Binder variants against a methylmalonyl-CoA epimerase

The starting design was a 94-residue minibinder that lay with three helices and a loop against methylmalonyl-CoA epimerase from Bacilli.

Target sequence, possibly one domain of the enzyme: MKYMLDHVGVAVRRIDDALPFYLDVLNGVLEDRYTSEATGVEVHVAVVKTEDKIIELLEPTNKNSPIARFLKQRGKGVHHLAYRVDDLDKAILEAKNKGVRFLEDTLRVNARGRRLIYINPISTDGTLIELCEYPTS

Starting binder: MSEETRKEKVAAIRKEIEEFLEEIDRKGLKDSDDNLELIILDIVKRHLGRVDEKYLEEFFDFFDRNIEEIDKKGNLSEEQREEVFELVEKMAER

This is the structural model for those sequences.
């Protein structure tokens, strides 16, 4: 199983305050911007591409969203690393066979069709790691 | 939900939370206490599914009030654990 770094998610209070650095200093391109009001997600997302790397800027839509809780407890900064795999179910099974635990309630398809789950941070020494899979054509 | 099923789910949640908190004690806490809210809520949701927004807000308020003590001591105190379990009971009454 190949694990490819797909993106880094960054928790911000306001996308509009954070976005200029990525566009004007890092010469990134805003490729997408959307909002998900799904329960347990509740986030505004800006997708910025710098060369071949993706940054997702994550702004909460309300005080109870997961990103809002992260901001309250840890402040602004990197929220998670995301690794893309070709077969998410297989990757989960292989990781579980190695003793990795998952945040099972986070298994979902996001607003852009990416299927994802978070690894339980007890297994990663505290880092939020997303495993994701994109639909095939 | 039947009273029997509710009691079974609450017992499973309590057991899993207690096992997690014991693991925190064994590891020493420093870097894992910031994840207690996230991990405990995941345990609860896995067994109960949806949690009423009122009780979710009470759950977040508990951690907001206690985060400095939790950070300093590295785990939930016995009193804090009982408060969490009382919240779990409320969440399961639906």
């Amino acid at each position: 199983m190949k694990y490819m770094l797909d993106h880094v998610g960054v928790a911000v209070r306001r996308i509009d305050d954070a976005l200029p650095f990525y566009l004007d200093v890092l010469n990134g391109v805003l490729e997408d911007r959307y909002t998900s009001e799904a329960t347990g997600v509740e986030v505004h997302v800006a997708v910025v591409k710098t060369e071949d790397k993706i940054i997702e800027l994550l702004e909460p839509t309300n005080k109870n969203s997961p990103i809002a809780r992260f901001l309250k407890q840890r402040g602004k900064g990197v929220h998670h690393l995301a690794y893309r795999v070709d077969d998410l179910d297989k990757a989960i099974l292989e990781a579980k066979n190695k003793g990795v635990r998952f945040l099972e309630d986070t298994l979902r398809v996001n607003a852009r069709g990416r299927r994802l789950i978070y690894i339980n941070p007890i297994s990663t020494d505290g880092t939020l790691i997303e495993l994701c899979e994109y639909p095939t054509s | 939900m039947s009273e029997e099923t509710r009691k079974e789910k609450v017992a499973a949640i309590r057991k899993e939370i207690e096992e997690f908190l014991e693991e925190i004690d064994r590891k020493g806490l420093k870097d894992s206490d910031d994840n207690l809210e996230l991990i405990i809520l995941d345990i609860v949701k896995r067994h109960l599914g949806r949690v009423d927004e009122k009780y979710l807000e009470e759950f977040f308020d508990f951690f907001d009030r206690n985060i400095e003590e939790i950070d300093k001591k590295g785990n939930l105190s016995e009193e804090q654990r009982e408060e969490v379990f009382e919240l779990v009971e409320k969440m399961a009454e639906r």

Binder helix 2 held the middle of the site, with L38 against target L103, I39 against target N120 and P121, and D42 hydrogen-bonded to the backbone of target E104 and D105. Helix 1 faced target R101 and I122, while helix 3 ran along target N64, R69, K72 and Q73. All structures here were predicted, and every binding outcome was computed from their interfaces rather than measured. Each trial was made from, and compared with, the best design so far, called the current lead.

Trial 1, L38I in binder helix 2, sharply decreased predicted affinity. The leucine had rested on target L103, and the variant could not be placed reliably. Isoleucine is similar in size and hydrophobicity but branches closer to the backbone, so shape probably mattered here.

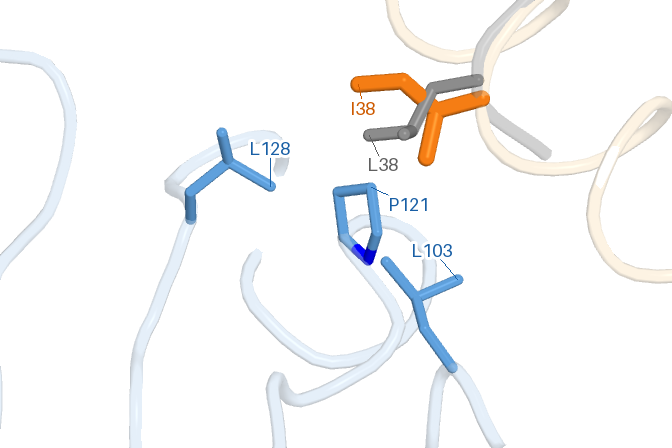
Binder L38I with target L103, P121 and L128, showing the old side chain in gray, the new in orange and target residues in blue. Here and below, any dashes link polar atoms that lie close in one sampled model; the text counts only contacts that most of the models share.

In trial 2, D34Y/F60K was predicted to be deleterious. Binder D34, in the loop, had only grazed target Q73 and R74, whereas F60 in helix 3 had lain against target N64 and R69. No dependable pose emerged. Lysine might be repelled by that arginine, but this trial alone could not separate the mutations.

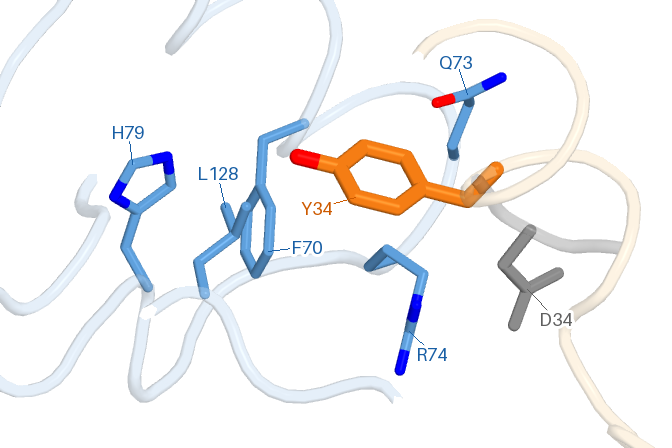
Binder D34Y with target F70, Q73, R74, H79 and L128.

Trial 3 introduced R46M/D64N, and predicted affinity fell steeply. Binder R46 in helix 2 had contacted target E104, and D64 in helix 3 had formed a salt bridge with target R69 while touching K72. Both mutations removed a charge complementary to the target, a plausible cause, although the variant's placement was uncertain.

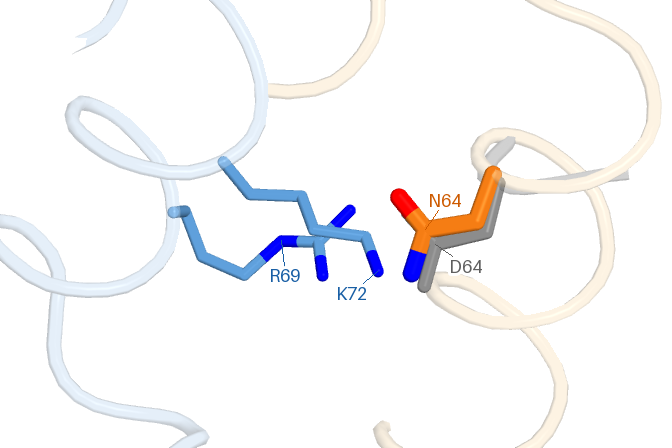
Binder D64N with target R69 and K72, the variant overlaid on the earlier design's pose.

D42M/F60L, in trial 4, was predicted to be strongly deleterious. Methionine cannot reproduce the hydrogen bonds from binder D42 to the backbone of target E104 and D105, and leucine lacks the ring that binder F60 had laid against target N64 and R69. Either loss could have contributed, and the new contacts could not be established.

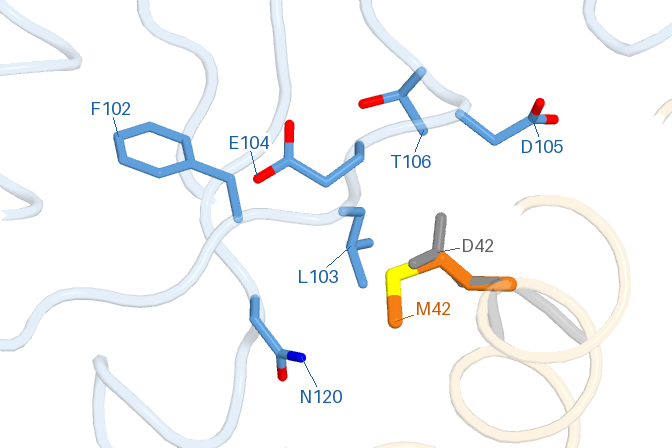
Binder D42M with target L103, E104, D105 and their neighbours, the variant overlaid on the earlier design's pose.

With D34E/K45W, trial 5 gave a large decrease in predicted affinity. The first mutation lengthened an acid in the binder loop. The second put a bulky, neutral ring in helix 2, where lysine had met target D105. Losing a positive charge beside that aspartate may have hurt, but there was no trustworthy pose to check.

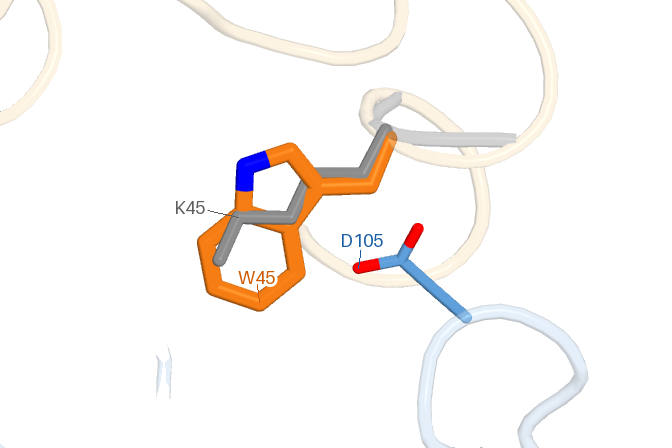
Binder K45W with target D105, the variant overlaid on the earlier design's pose.

Trial 6, N35D in the binder loop, greatly decreased predicted affinity. The asparagine had sat against target P121, and the variant had no well-defined position on the target. Aspartate has nearly the same shape, which points to the added charge or the lost hydrogen-bond donor as the likely cause.

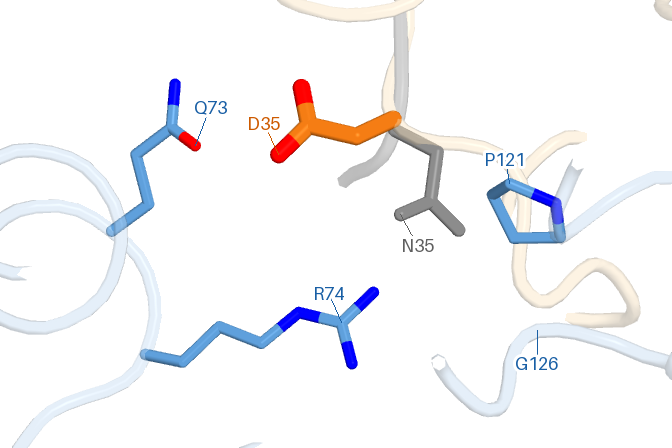
Binder N35D with target Q73, R74, P121 and G126, the variant overlaid on the earlier design's pose.

Trial 7 made D34Y alone, and predicted affinity increased greatly, making this variant the current lead. Where aspartate had skimmed target Q73 and R74, tyrosine settled against target I122. Binder N35 and I39 both left target P121, and N35 gained a hydrogen bond to target Q73. Nonpolar contact and a reseated loop probably explained the gain. The result also implicated F60K in the trial 2 decrease.

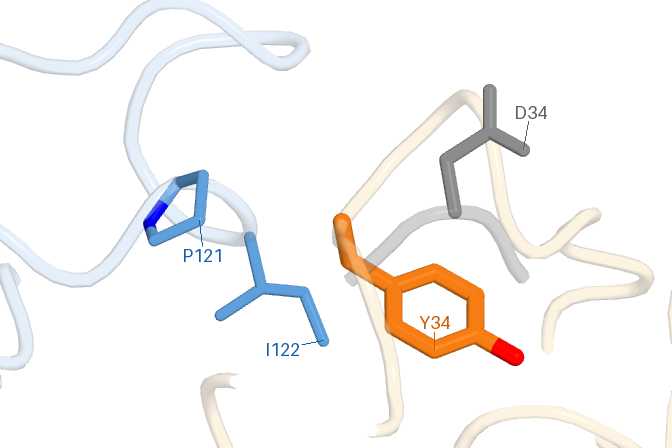
Binder D34Y with target P121 and I122, the old binder overlaid on the new pose.

In trial 8, N35L lowered predicted affinity. The leucine contacted target P121 in place of the hydrogen bond to target Q73, and binder Y34 moved from target I122 to F70. Binder K27 and L29 gained contacts with target I122 and D125, respectively, but these apparently did not compensate.

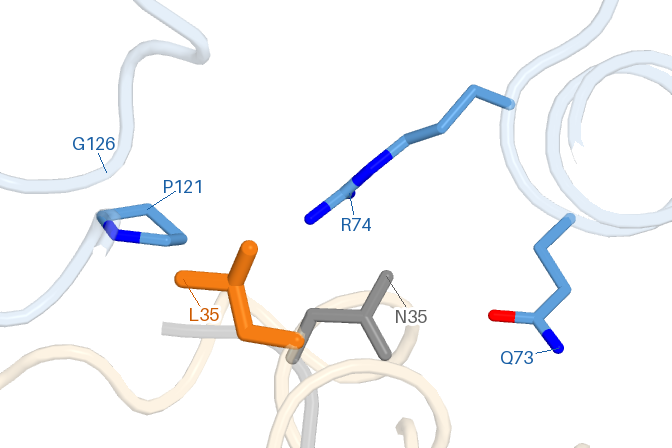
Binder N35L with target Q73, R74, P121 and G126.

Trial 9, E53D/F60M in helix 3, was predicted to be deleterious. The shorter acid at binder position 53 lost its hydrogen bond to target N64, while methionine still met target N64 and R69. Reduced reach, the exchange of a rigid ring for a flexible chain, or both may have been responsible.

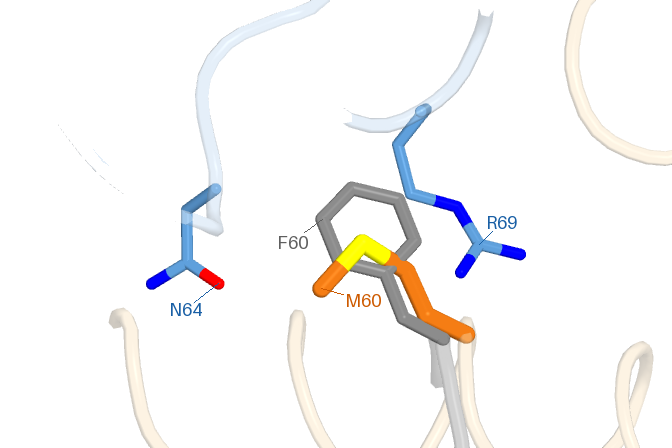
Binder F60M with target N64 and R69.

Y34V increased predicted affinity in trial 10 and was carried forward. Valine kept the contact with target I122, and binder I39 returned to target P121, although binder D42 drew close to the similarly charged target D105. An aromatic ring was evidently unnecessary at this loop position, and a compact hydrophobic side chain may have fitted more easily.

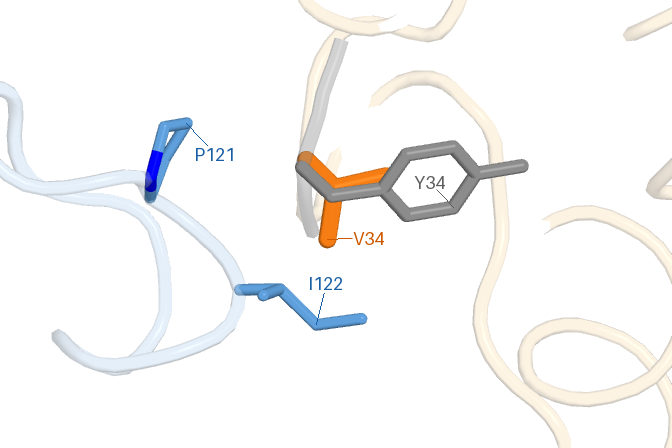
Binder Y34V with target P121 and I122.

Trial 11, F20S/I67R, was predicted to be beneficial, and both mutations entered the current lead. In helix 1, binder position 20 traded packing against target I122 for a hydrogen bond to target R101, while binder I24 and K27 took up contact with I122. In helix 3, I67 had by then no consistent partner, whereas arginine reached the backbone of target K72 and Q73. Its long side chain is well suited to donating hydrogen bonds to carbonyls, but neither mutation was tested alone.

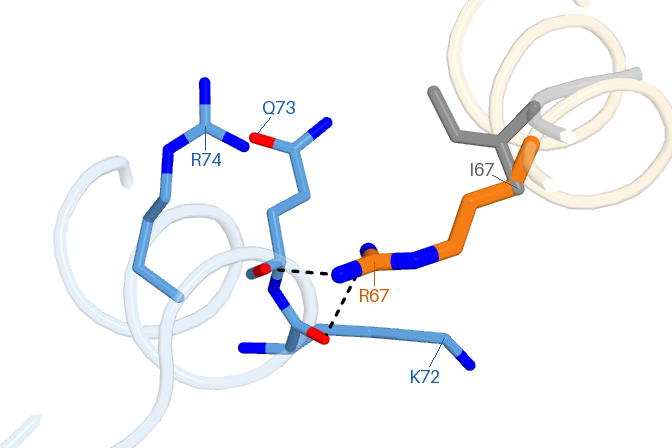
Binder I67R with target K72, Q73 and R74.

In trial 12, I24T/L29K produced a large decrease in predicted affinity. Threonine in helix 1 scarcely reached target I122, against which isoleucine had packed. Binder K29, in the loop, replaced packing against target D125 with a salt bridge, while hydrogen bonds from binder D31 and E53 to the target disappeared. The new charge pair seemingly could not offset what was lost.

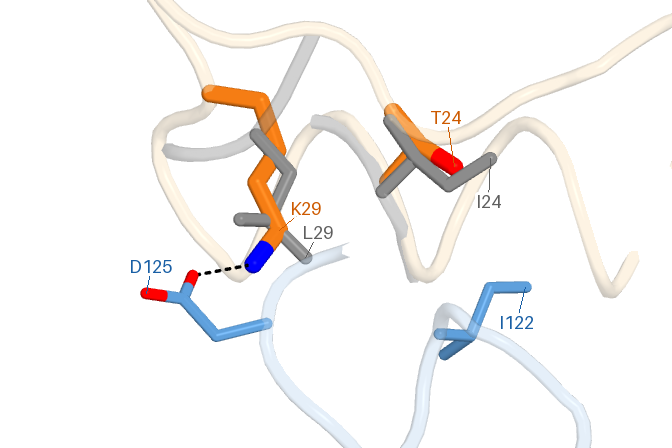
Binder I24T/L29K with target I122 and D125.

Trial 13 introduced S20Q/R46Y, which increased predicted affinity and became the current lead. Serine had hydrogen-bonded to target R101, whereas the longer glutamine lay along target R101 and I122 and hydrogen-bonded to N120. Binder E16 gained a salt bridge to target R101, and binder Y46 kept the contact with target E104. Broader contact along helix 1 may have helped, though the tyrosine's share was unknown. The binder D31 and E53 hydrogen bonds were lost here too, suggesting that neither was essential.

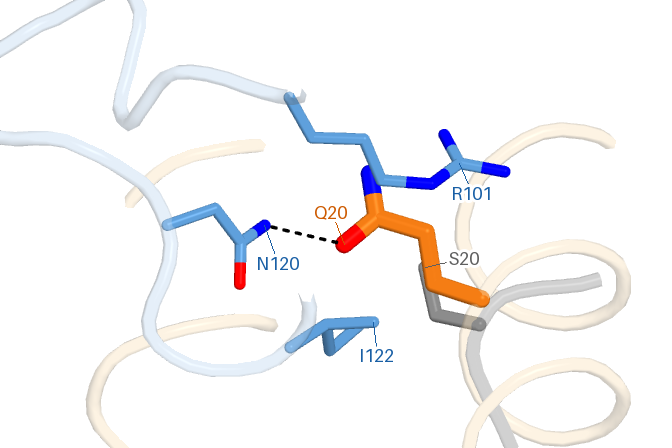
Binder S20Q with target R101, N120 and I122.

D33L, in trial 14, was predicted to be deleterious. This binder loop position went from brushing target R74 and G126 to making a backbone hydrogen bond with R74. Despite some added packing elsewhere, binder E16 lost its salt bridge, K27 its packing against target I122, and E57 its hydrogen bond to target N64. The cost may therefore have been indirect.

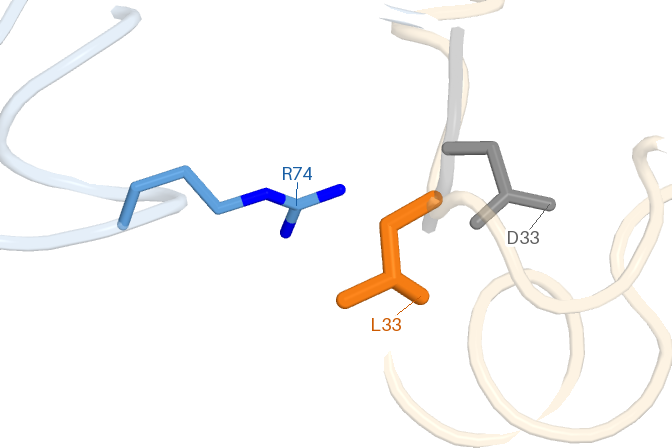
Binder D33L with target R74.

Trial 15, I24F in helix 1, was predicted to be neutral and was not retained. Phenylalanine met target I122 as isoleucine had. Binder Q20 lost contact with that residue while binder L29 gained it, suggesting that the larger ring mostly redistributed the packing.

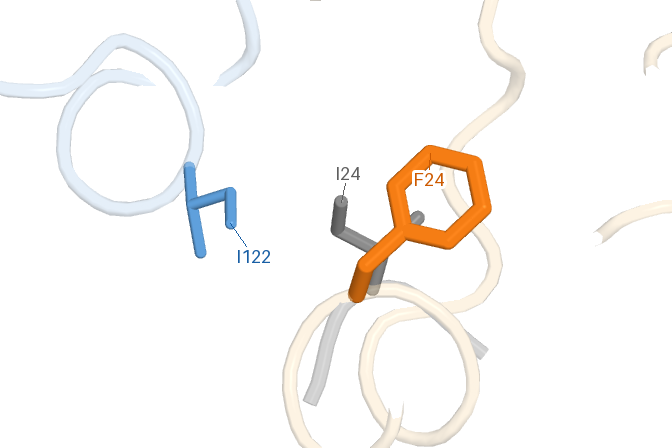
Binder I24F with target I122.

With D33A/K54E in trial 16, predicted affinity decreased. Binder position 33 stayed at the fringe, now near target Q73, and position 54 in helix 3 had no lasting target contact before or after. The loop gained packing, but binder E16 lost its salt bridge to target R101 and binder K27 let go of target I122. The contacts did not reveal which mutation was responsible.

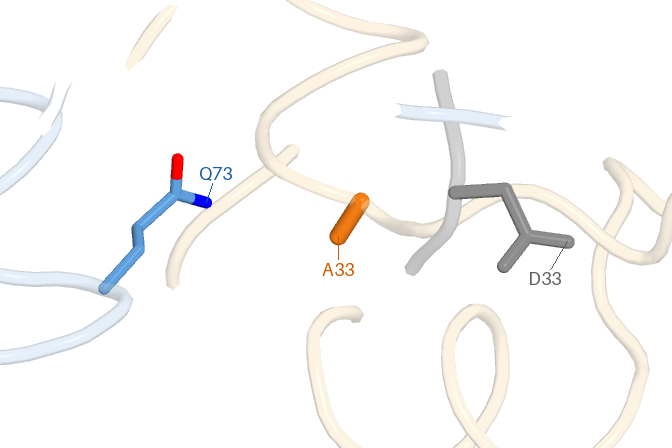
Binder D33A with target Q73, the old binder overlaid on the new pose.

Trial 17, L29K/N35Q in the binder loop, was predicted to be strongly deleterious. L29 had lightly touched target I122 and D125, and N35 had hydrogen-bonded to target Q73. The variant's pose was too uncertain to interpret. Glutamine may have carried the amide too far, although L29K had also accompanied the large decrease in trial 12.

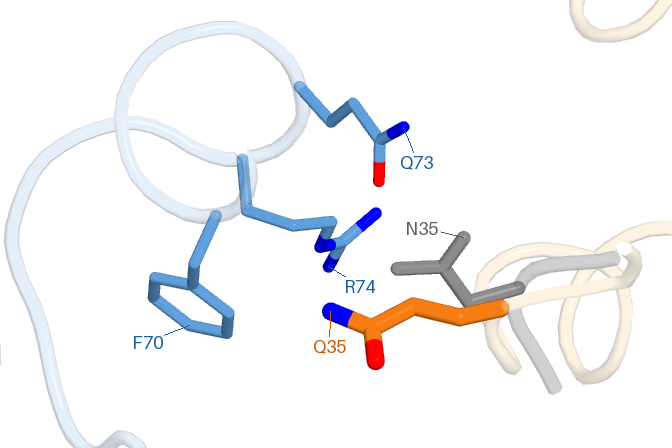
Binder N35Q with target F70, Q73 and R74.

In trial 18, E16D/I24V in helix 1 left predicted affinity about the same, and the current lead stood. The shorter acid gave up its salt bridge to target R101, while V24 stayed against target I122 and was joined there by binder V34. Either the bridge contributed little or the added packing made up for it.

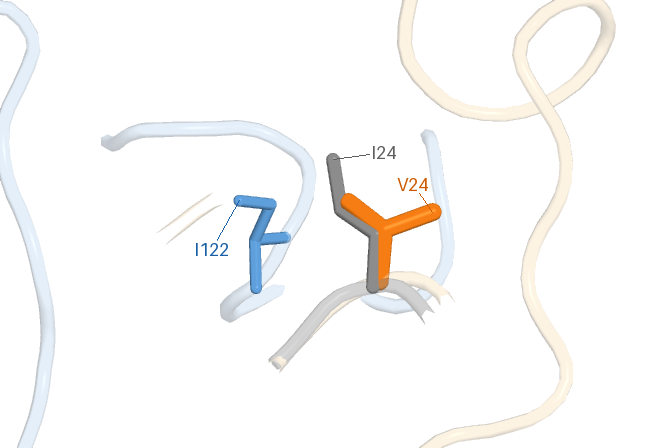
Binder I24V with target I122.

The best design overall came from trial 13. It carried F20Q/D34V/R46Y/I67R relative to the start, with far higher predicted affinity and a confidently modelled interface.

Final binder: MSEETRKEKVAAIRKEIEEQLEEIDRKGLKDSDVNLELIILDIVKYHLGRVDEKYLEEFFDFFDRNREEIDKKGNLSEEQREEVFELVEKMAER

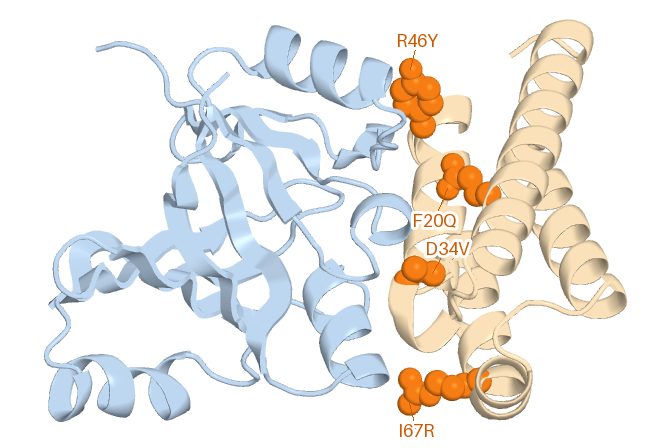
The whole final complex, with the target pale blue, the binder pale orange and side chains that differ from the start as orange spheres.

Against this target, the predictions favored a hydrophobic centre bordered by polar contacts. At the centre, binder L38 covered target L103 and L128, while binder I24, V34 and I39 gathered around target P121 and I122. Binder position 38 preferred leucine to isoleucine, and position 34 ranked valine above tyrosine and tyrosine above aspartate. Position 24 appeared to accept hydrophobic side chains of several sizes.

Around that centre, the favored design answered the target's basic residues with acids: binder E23 and the seemingly dispensable E16 at target R101, E37 at R69, and D64 at R69 and K72. Binder K27, D42 and R67 hydrogen-bonded to the target backbone, and the amides of binder Q20 and N35 met target N120 and Q73. Binder F60 supplied an aromatic face to target N64 and R69, while binder K45 and Y46 rested on target D105 and E104.

The predictions argued most clearly against isoleucine at binder position 38 and against replacing binder N35, where every variant tried fared worse. They also favored keeping binder D33, despite its sparse contacts. On the less direct evidence of paired mutations, they favored retaining binder D42, K45, F60 and D64, and avoiding threonine at position 24 or lysine at position 29.